A binder for this site on a bacterial sterol-binding protein has to cover a patch of small and aliphatic side chains, satisfy exposed backbone groups, and accommodate several glutamates and an arginine nearby. The binder here is a nanobody. All structures and all shifts in binding come from computation, not experiment.

Target sequence: MDNFLTAEWVERYRLHWNEQSELLQGLKGFSALIEYGWEDGSKPSAFLLVEDGRAIAAGWGEAPGKPVFVMKASAENWRRLREGTLSGRAALLTKKLKFQGSMITAMKYMGPFEKSIALLSAV

Starting nanobody, numbered sequentially along the chain rather than by an antibody scheme: EVQLVESGGGLVQPGGSLRLSCAASGFTLRYLPMAWYRQAPGKGRELVAGITSRGSTKYADSVKGRFTISRDNAKNTLYLQMNSLRPEDTAVYYCAAARIYRGFKLEYFGYWGQGTLVTVSS

The two are predicted to dock like this:
């Protein structure tokens, strides 16, 4: 928990992402810079660059560019997402995961997005 | 698939100029920190110039004022303008893209071209 959304954590997340055939196949055609952050802004964000479904770079702190998708939550809601007691879909609908970005694109890729949220528990 | 292809190397006399190009495919170049590295015979790879995704630049002291890194986001291409070339600039020049969004240390770069040879000789 202490290392969540750190530089080391997001690089491990990137490696695990690329091991998930469901993500790689389900996100073909999806390219985005994604920000994962803290709702209260208390800590720096992590960043993941996805190109054609593959997570090709990861970073932490200063944004490397303008993110296409921004997801922010409280520490408690991130914990629930990581533990699997709150699904990604439920978190979006109840705004426990604050989302900025194209909802049309999010709906198109909701299944793979939810799998990427479930992956948080494996890191 | 991330691919980087360098071009523009060659033989040039001291004091001359060359412009290197790096065509990128498989990703949007402006989202990744990019760099030029070079490797002279018998030496390790060293940073020549880097550009962050936001456009900030860094140069090795040995090339500062003579070399300029730039990019054309519409063409997905990275450039290195090399002026006032010296024999010690002779090396294979590599285009590189970051895998880790940190600085310009060699270990943060995970995508490399095959290199283009620059020879500065009379």

In the starting design, which is the first lead, Arg99 and Tyr101 of CDR3 form backbone hydrogen bonds with target Ala58. Binder Val2, Phe27 and Tyr111 gather around target Ile56. CDR1 meets target Leu49 and Glu51, while CDR2 engages the target loop from Glu62 to Pro64. Every mutation is made in the nanobody.

The double mutant p.Tyr31His with p.Arg54Tyr scores below the starting design. Tyr31 originally rests against target Leu49, and Arg54 forms a salt bridge with target Glu62 and a hydrogen bond to the Ala63 backbone. The mutant cannot be placed reliably on the target, so its contacts are unknown and neither mutation can be singled out.

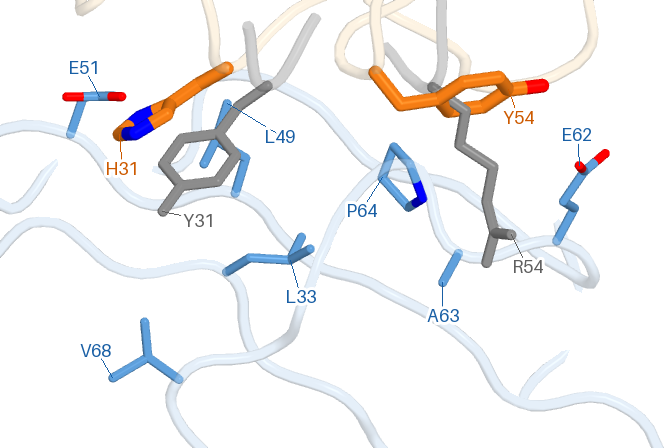
The p.Tyr31His and p.Arg54Tyr sites, with old side chains in gray, new ones in orange, and target residues including Leu49, Glu51 and Glu62 in blue. Dashes in these pictures mark polar contacts in a single prediction; the text counts only contacts that most of the models share.

Pairing p.Ser53His with p.Arg54Tyr is predicted to diminish binding. In the current lead, Ser53 sits against target Pro64 and hydrogen bonds to its backbone. Two adjacent rings may be hard to fit along this loop, although no dependable model of the mutant complex is available to show it.

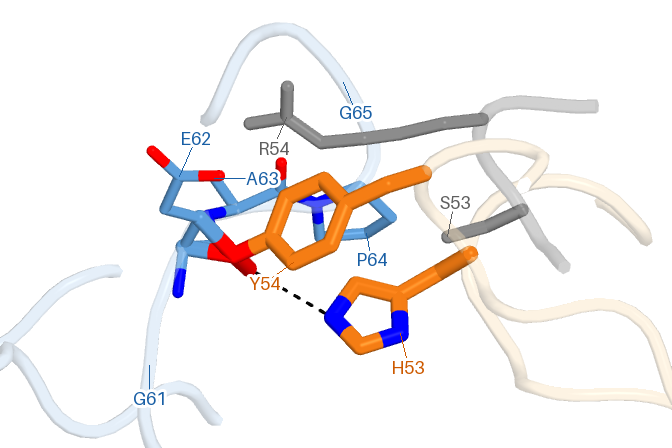
Mutations p.Ser53His and p.Arg54Tyr beside the target loop from Gly61 to Gly65.

The CDR3 mutation p.Tyr101Phe is favored by the calculation and is carried forward. Like tyrosine, phenylalanine lies across target Ala57, Ala58, Gly59 and Pro64 and keeps the backbone hydrogen bond to Ala58. These unchanged contacts do not explain the gain. Shedding a hydroxyl may make the ring easier to bury on this largely nonpolar surface, at least in this sequence.

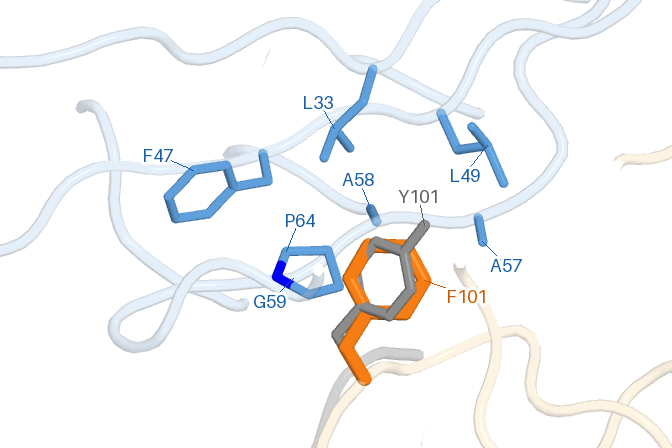
Mutation p.Tyr101Phe with target Leu49, Ala57, Ala58, Gly59 and Pro64.

A mutant combining p.Tyr31Phe and p.Arg54Phe is expected to be a weaker binder than the current lead. In that lead, Tyr31 contacts target Leu33, Leu49 and Gly65, while Arg54 retains its links to Glu62 and Ala63. Phenylalanine cannot form the salt bridge, but with two mutations and an uncertain binding geometry, the cause remains open.

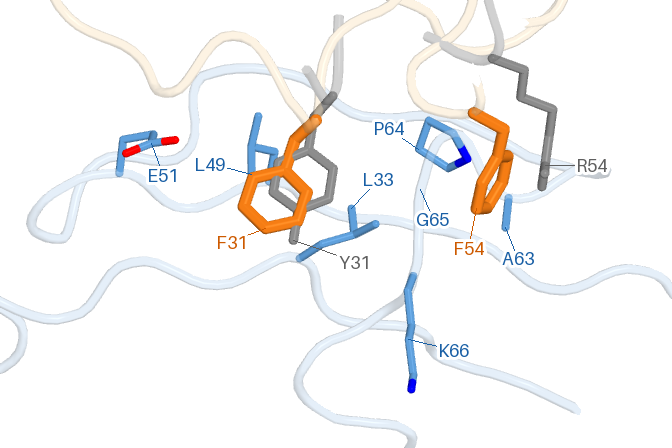
Mutations p.Tyr31Phe and p.Arg54Phe with target Leu33, Leu49, Ala63 and Gly65.

Together, p.Ile100Tyr and p.Phe101Tyr are disfavored by the calculation. Ile100 only grazes target Ala58, whereas Phe101 covers the Ala57 to Gly59 stretch and Pro64. The mutant has no trustworthy bound model. Because it undoes the preceding gain at position 101, the loss need not come from the larger residue at 100.

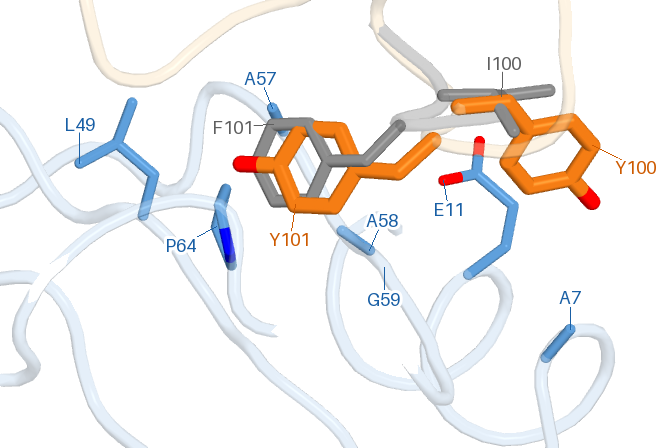
Mutations p.Ile100Tyr and p.Phe101Tyr near target Glu11, Ala58 and Pro64.

On its own, p.Ile100Leu leaves predicted binding essentially unchanged, and the current lead keeps its isoleucine. Either isomer makes only glancing contact with target Ala58, which suggests that the branching of this side chain matters little to the interface.

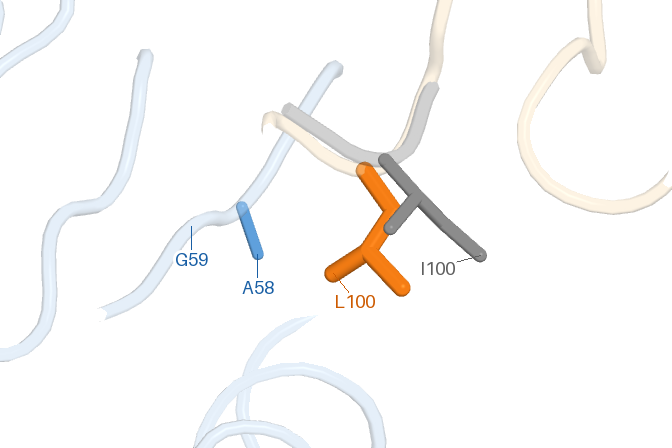
Mutation p.Ile100Leu next to target Ala58 and Gly59.

Combining p.Phe101Ser with p.Tyr111Phe is predicted to destabilize the complex severely. Serine removes the ring that covers target Ala57 to Gly59. Phenylalanine removes the hydroxyl of Tyr111, a CDR3 residue that leans on target Ile56 and hydrogen bonds to its backbone. Either loss could matter, and the mutant's placement is too uncertain to tell them apart.

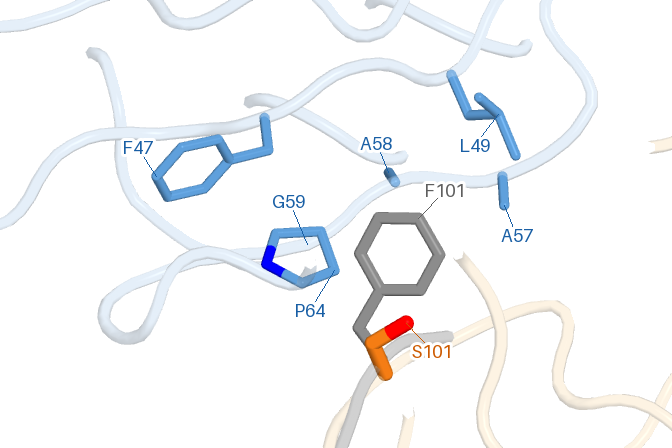
Mutation p.Phe101Ser with target Ala57, Ala58, Gly59 and Pro64.

The mutant carrying p.Ile100Val and p.Phe101Tyr scores below the current lead. Valine brushes target Ala58 as isoleucine does, Tyr101 reproduces the contacts of phenylalanine, and binder Arg102 even gains a salt bridge to target Glu8. The contacts do not account for the decline, though it agrees with the earlier preference for Phe101.

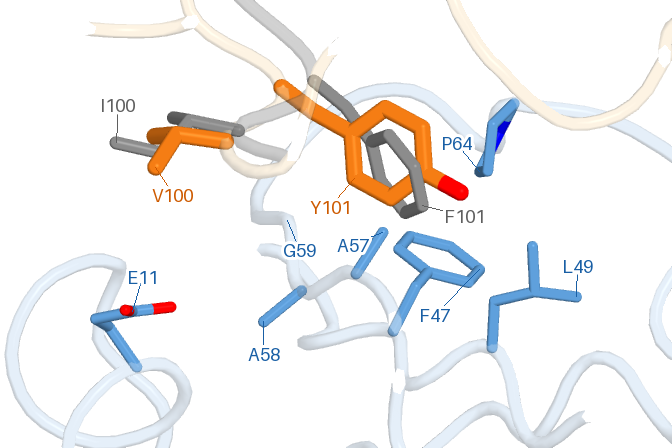
Mutations p.Ile100Val and p.Phe101Tyr with target Glu11, Ala57, Ala58 and Pro64.

Introducing p.Tyr31Lys and p.Ser53Asn is predicted to boost binding, and both join Phe101 in the current lead. Lys31 gives up contact with target Leu33 and Gly65 but stays against Leu49 and adds a salt bridge to Glu51. Asn53 keeps the hydrogen bond to the Pro64 backbone without serine's close packing. Elsewhere, binder Leu32 reaches target Ile56, and binder Thr28 loses its backbone hydrogen bond to Glu51. Lysine's aliphatic stem and charged tip plausibly suit a leucine beside a glutamate, but its effect is not isolated from that of Asn53.

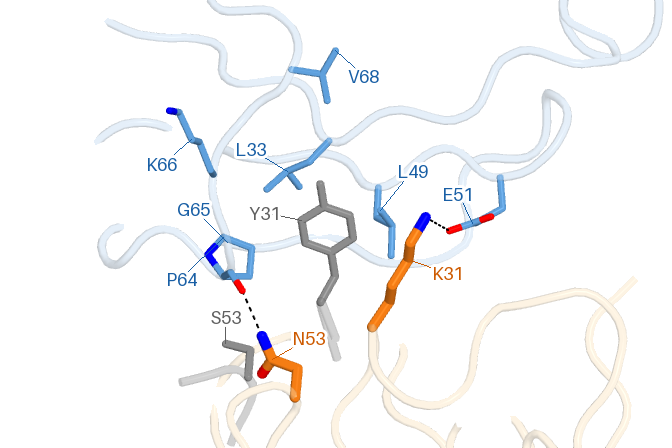
Mutations p.Tyr31Lys and p.Ser53Asn with target Leu49, Glu51 and Pro64.

With p.Tyr111Leu, the nanobody is expected to be a much weaker binder. Tyrosine offers target Ile56 both a ring to lie against and a hydrogen bond to its backbone. Leucine is shorter and has no side-chain donor. No reliable bound arrangement emerges, but hydrophobic character alone appears insufficient here.

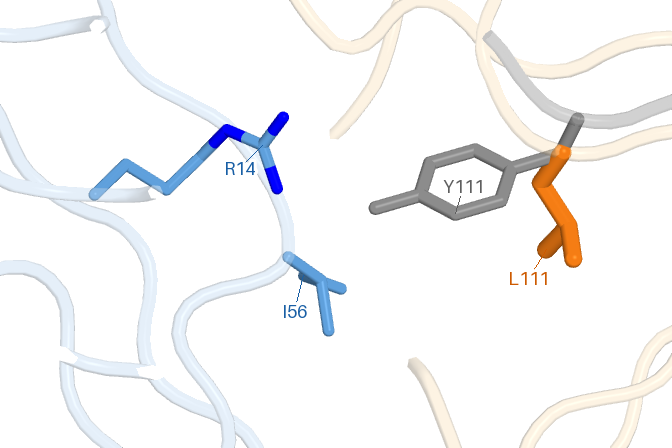
Mutation p.Tyr111Leu beside target Arg14 and Ile56.

In CDR2, p.Asn53Trp is strongly disfavored by the calculation. Tryptophan preserves the hydrogen bond to the target Pro64 backbone and adds contact with Pro64 and Gly65, while neighboring binder Arg54 loses its hydrogen bond to Ala63. The bulky indole may disturb how the two loops fit together, though the contacts alone do not explain so large a penalty.

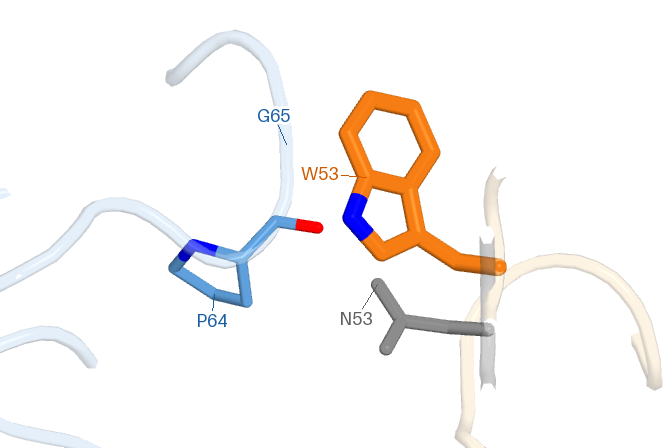
Mutation p.Asn53Trp at target Pro64 and Gly65.

The p.Phe101Arg mutant scores far below the current lead. There, Phe101 touches target Leu49 as well as Ala57, Ala58, Gly59 and Pro64. Arginine would bring a charge onto residues that cannot neutralize it, a likely cost that remains an inference because the mutant's binding mode is unresolved.

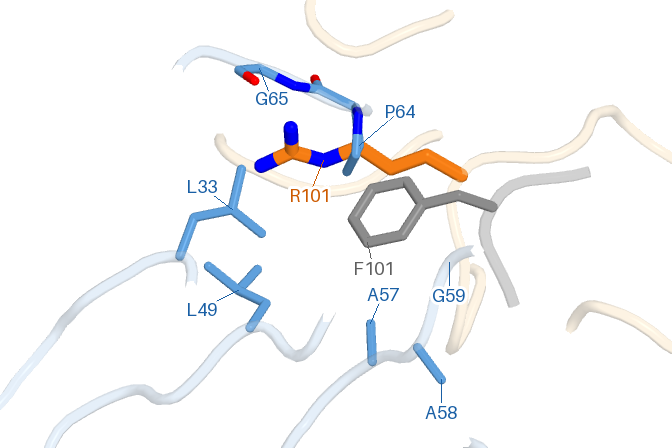
Mutation p.Phe101Arg laid onto the earlier design's pose, with target Leu49, Ala57, Ala58 and Pro64.

Making p.Asn53Pro and p.Arg54Lys together is predicted to diminish binding. Proline loses the hydrogen bond to target Pro64 and scarcely reaches that residue. Lys54 forms a salt bridge with target Glu62 in place of arginine's hydrogen bond to Ala63, and binder Leu32 slips off target Ile56. The new charge pair apparently does not make up for the other changes.

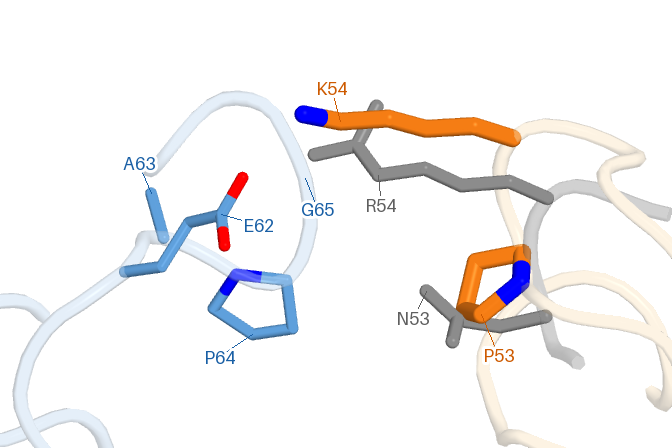
Mutations p.Asn53Pro and p.Arg54Lys along target Glu62, Ala63, Pro64 and Gly65.

The mutation p.Tyr111Arg is predicted to destabilize the complex. Arginine retains both the packing and the hydrogen bond at target Ile56, and binder Thr28 gains a hydrogen bond to Glu51. However, the new positive charge lies close to target Arg14. Repulsion may explain the loss, and the preserved contacts may explain why it is milder than with leucine.

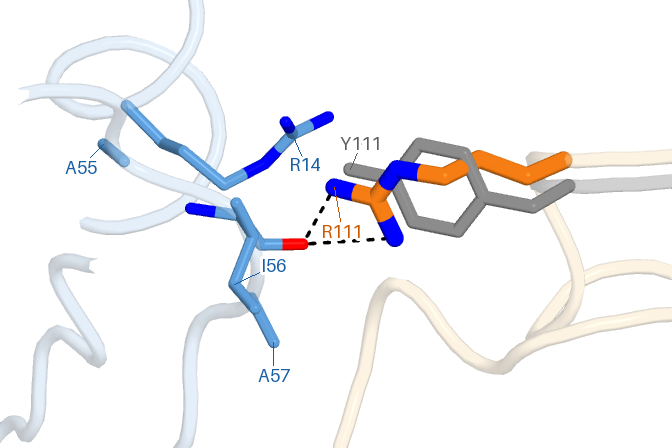
Mutation p.Tyr111Arg with target Arg14, Ala55, Ile56 and Ala57.

The p.Arg54Asn mutant scores about level with the current lead and is not adopted. Arg54 hydrogen bonds to the target Ala63 backbone in this lead, whereas asparagine makes no persistent contact. That bond therefore seems dispensable, and its loss is unlikely to be the main problem with Trp53.

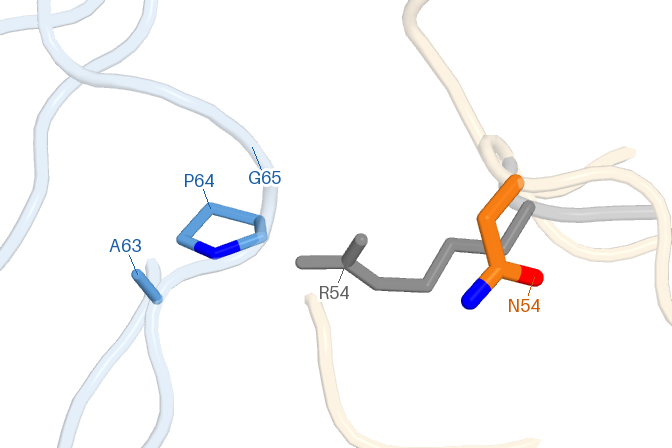
Mutation p.Arg54Asn near target Ala63, Pro64 and Gly65.

A nanobody bearing p.Leu32Tyr and p.Arg99Asp is expected to be a far weaker binder. Leu32 of CDR1 spans target Leu49 and Ile56. Arg99 bonds through its backbone to target Ala58 and pairs with Glu11, but also lies near the like-charged Arg14. Tyrosine could crowd the aliphatic patch, and aspartate could repel Glu11. Without a credible model of the complex, neither explanation can be confirmed.

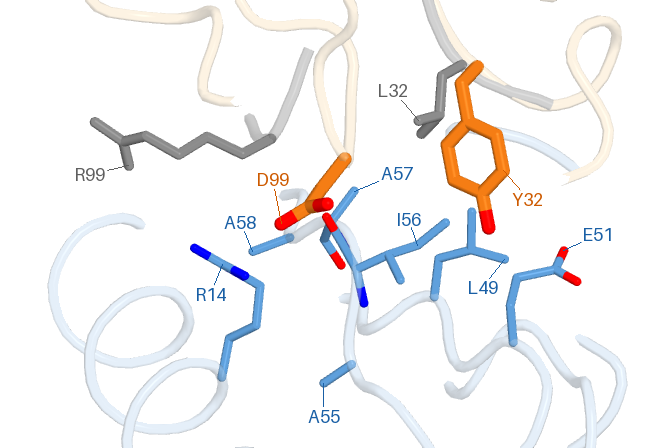
Mutations p.Leu32Tyr and p.Arg99Asp laid onto the earlier design's pose, with target Arg14, Leu49, Ile56 and Ala58.

The combination of p.Arg99His and p.Phe101Tyr is strongly favored by the calculation and becomes the current lead. His99 gives up the salt bridge to target Glu11, keeps the backbone bond to Ala58, and rests against Arg14 without the like-charge conflict. Tyr101 keeps phenylalanine's contacts except that with Leu49. Since tyrosine fares worse than phenylalanine in the earlier direct comparison, relief of repulsion by a mostly neutral histidine is a plausible explanation, but no mutant tests His99 alone.

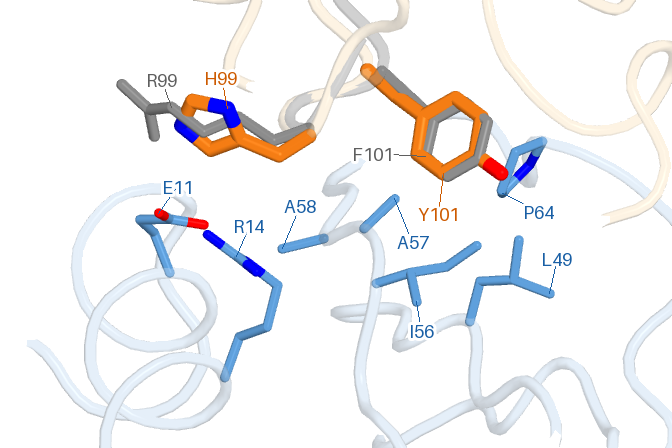
Mutations p.Arg99His and p.Phe101Tyr with target Glu11, Arg14, Ala58 and Pro64.

This mutant is the best design overall and scores far above the start, with a confidently modelled interface. It carries p.Tyr31Lys, p.Ser53Asn and p.Arg99His, while position 101 has returned to tyrosine.

Final sequence: EVQLVESGGGLVQPGGSLRLSCAASGFTLRKLPMAWYRQAPGKGRELVAGITNRGSTKYADSVKGRFTISRDNAKNTLYLQMNSLRPEDTAVYYCAAAHIYRGFKLEYFGYWGQGTLVTVSS

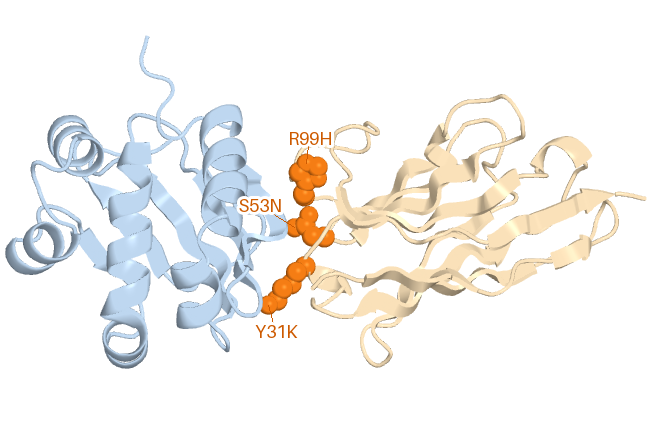
The whole final complex, with the target in pale blue, the binder in pale orange, and side chains that differ from the start as orange spheres.

The predictions favor a binder that pairs its CDR3 backbone with target Ala58 through positions 99 and 101, and lays an aromatic ring at 101 over Ala57 to Gly59 and Pro64. Phenylalanine and tyrosine both serve there, with phenylalanine ahead in the only isolated comparison. At 111 they favor tyrosine, which covers target Ile56 and bonds to its backbone without adding charge. The best-scoring combination also places histidine at 99 against target Arg14, lysine at 31 across Leu49 and Glu51, leucine at 32 on Leu49 and Ile56, and a compact hydrogen-bonding residue at 53 beside Pro64. Binder positions 54 and 100 look less demanding, tolerating asparagine and leucine respectively.

The predictions argue against arginine at 101 or 111, leucine at 111 and tryptophan at 53. Serine at 101, aspartate at 99, tyrosine at 32, proline at 53 and aromatic residues at 54 are also suspect, though each is seen only in double mutants. Added contacts or salt bridges do not by themselves improve predicted binding at this site, where a side chain's size and charge apparently have to suit all of its neighbors.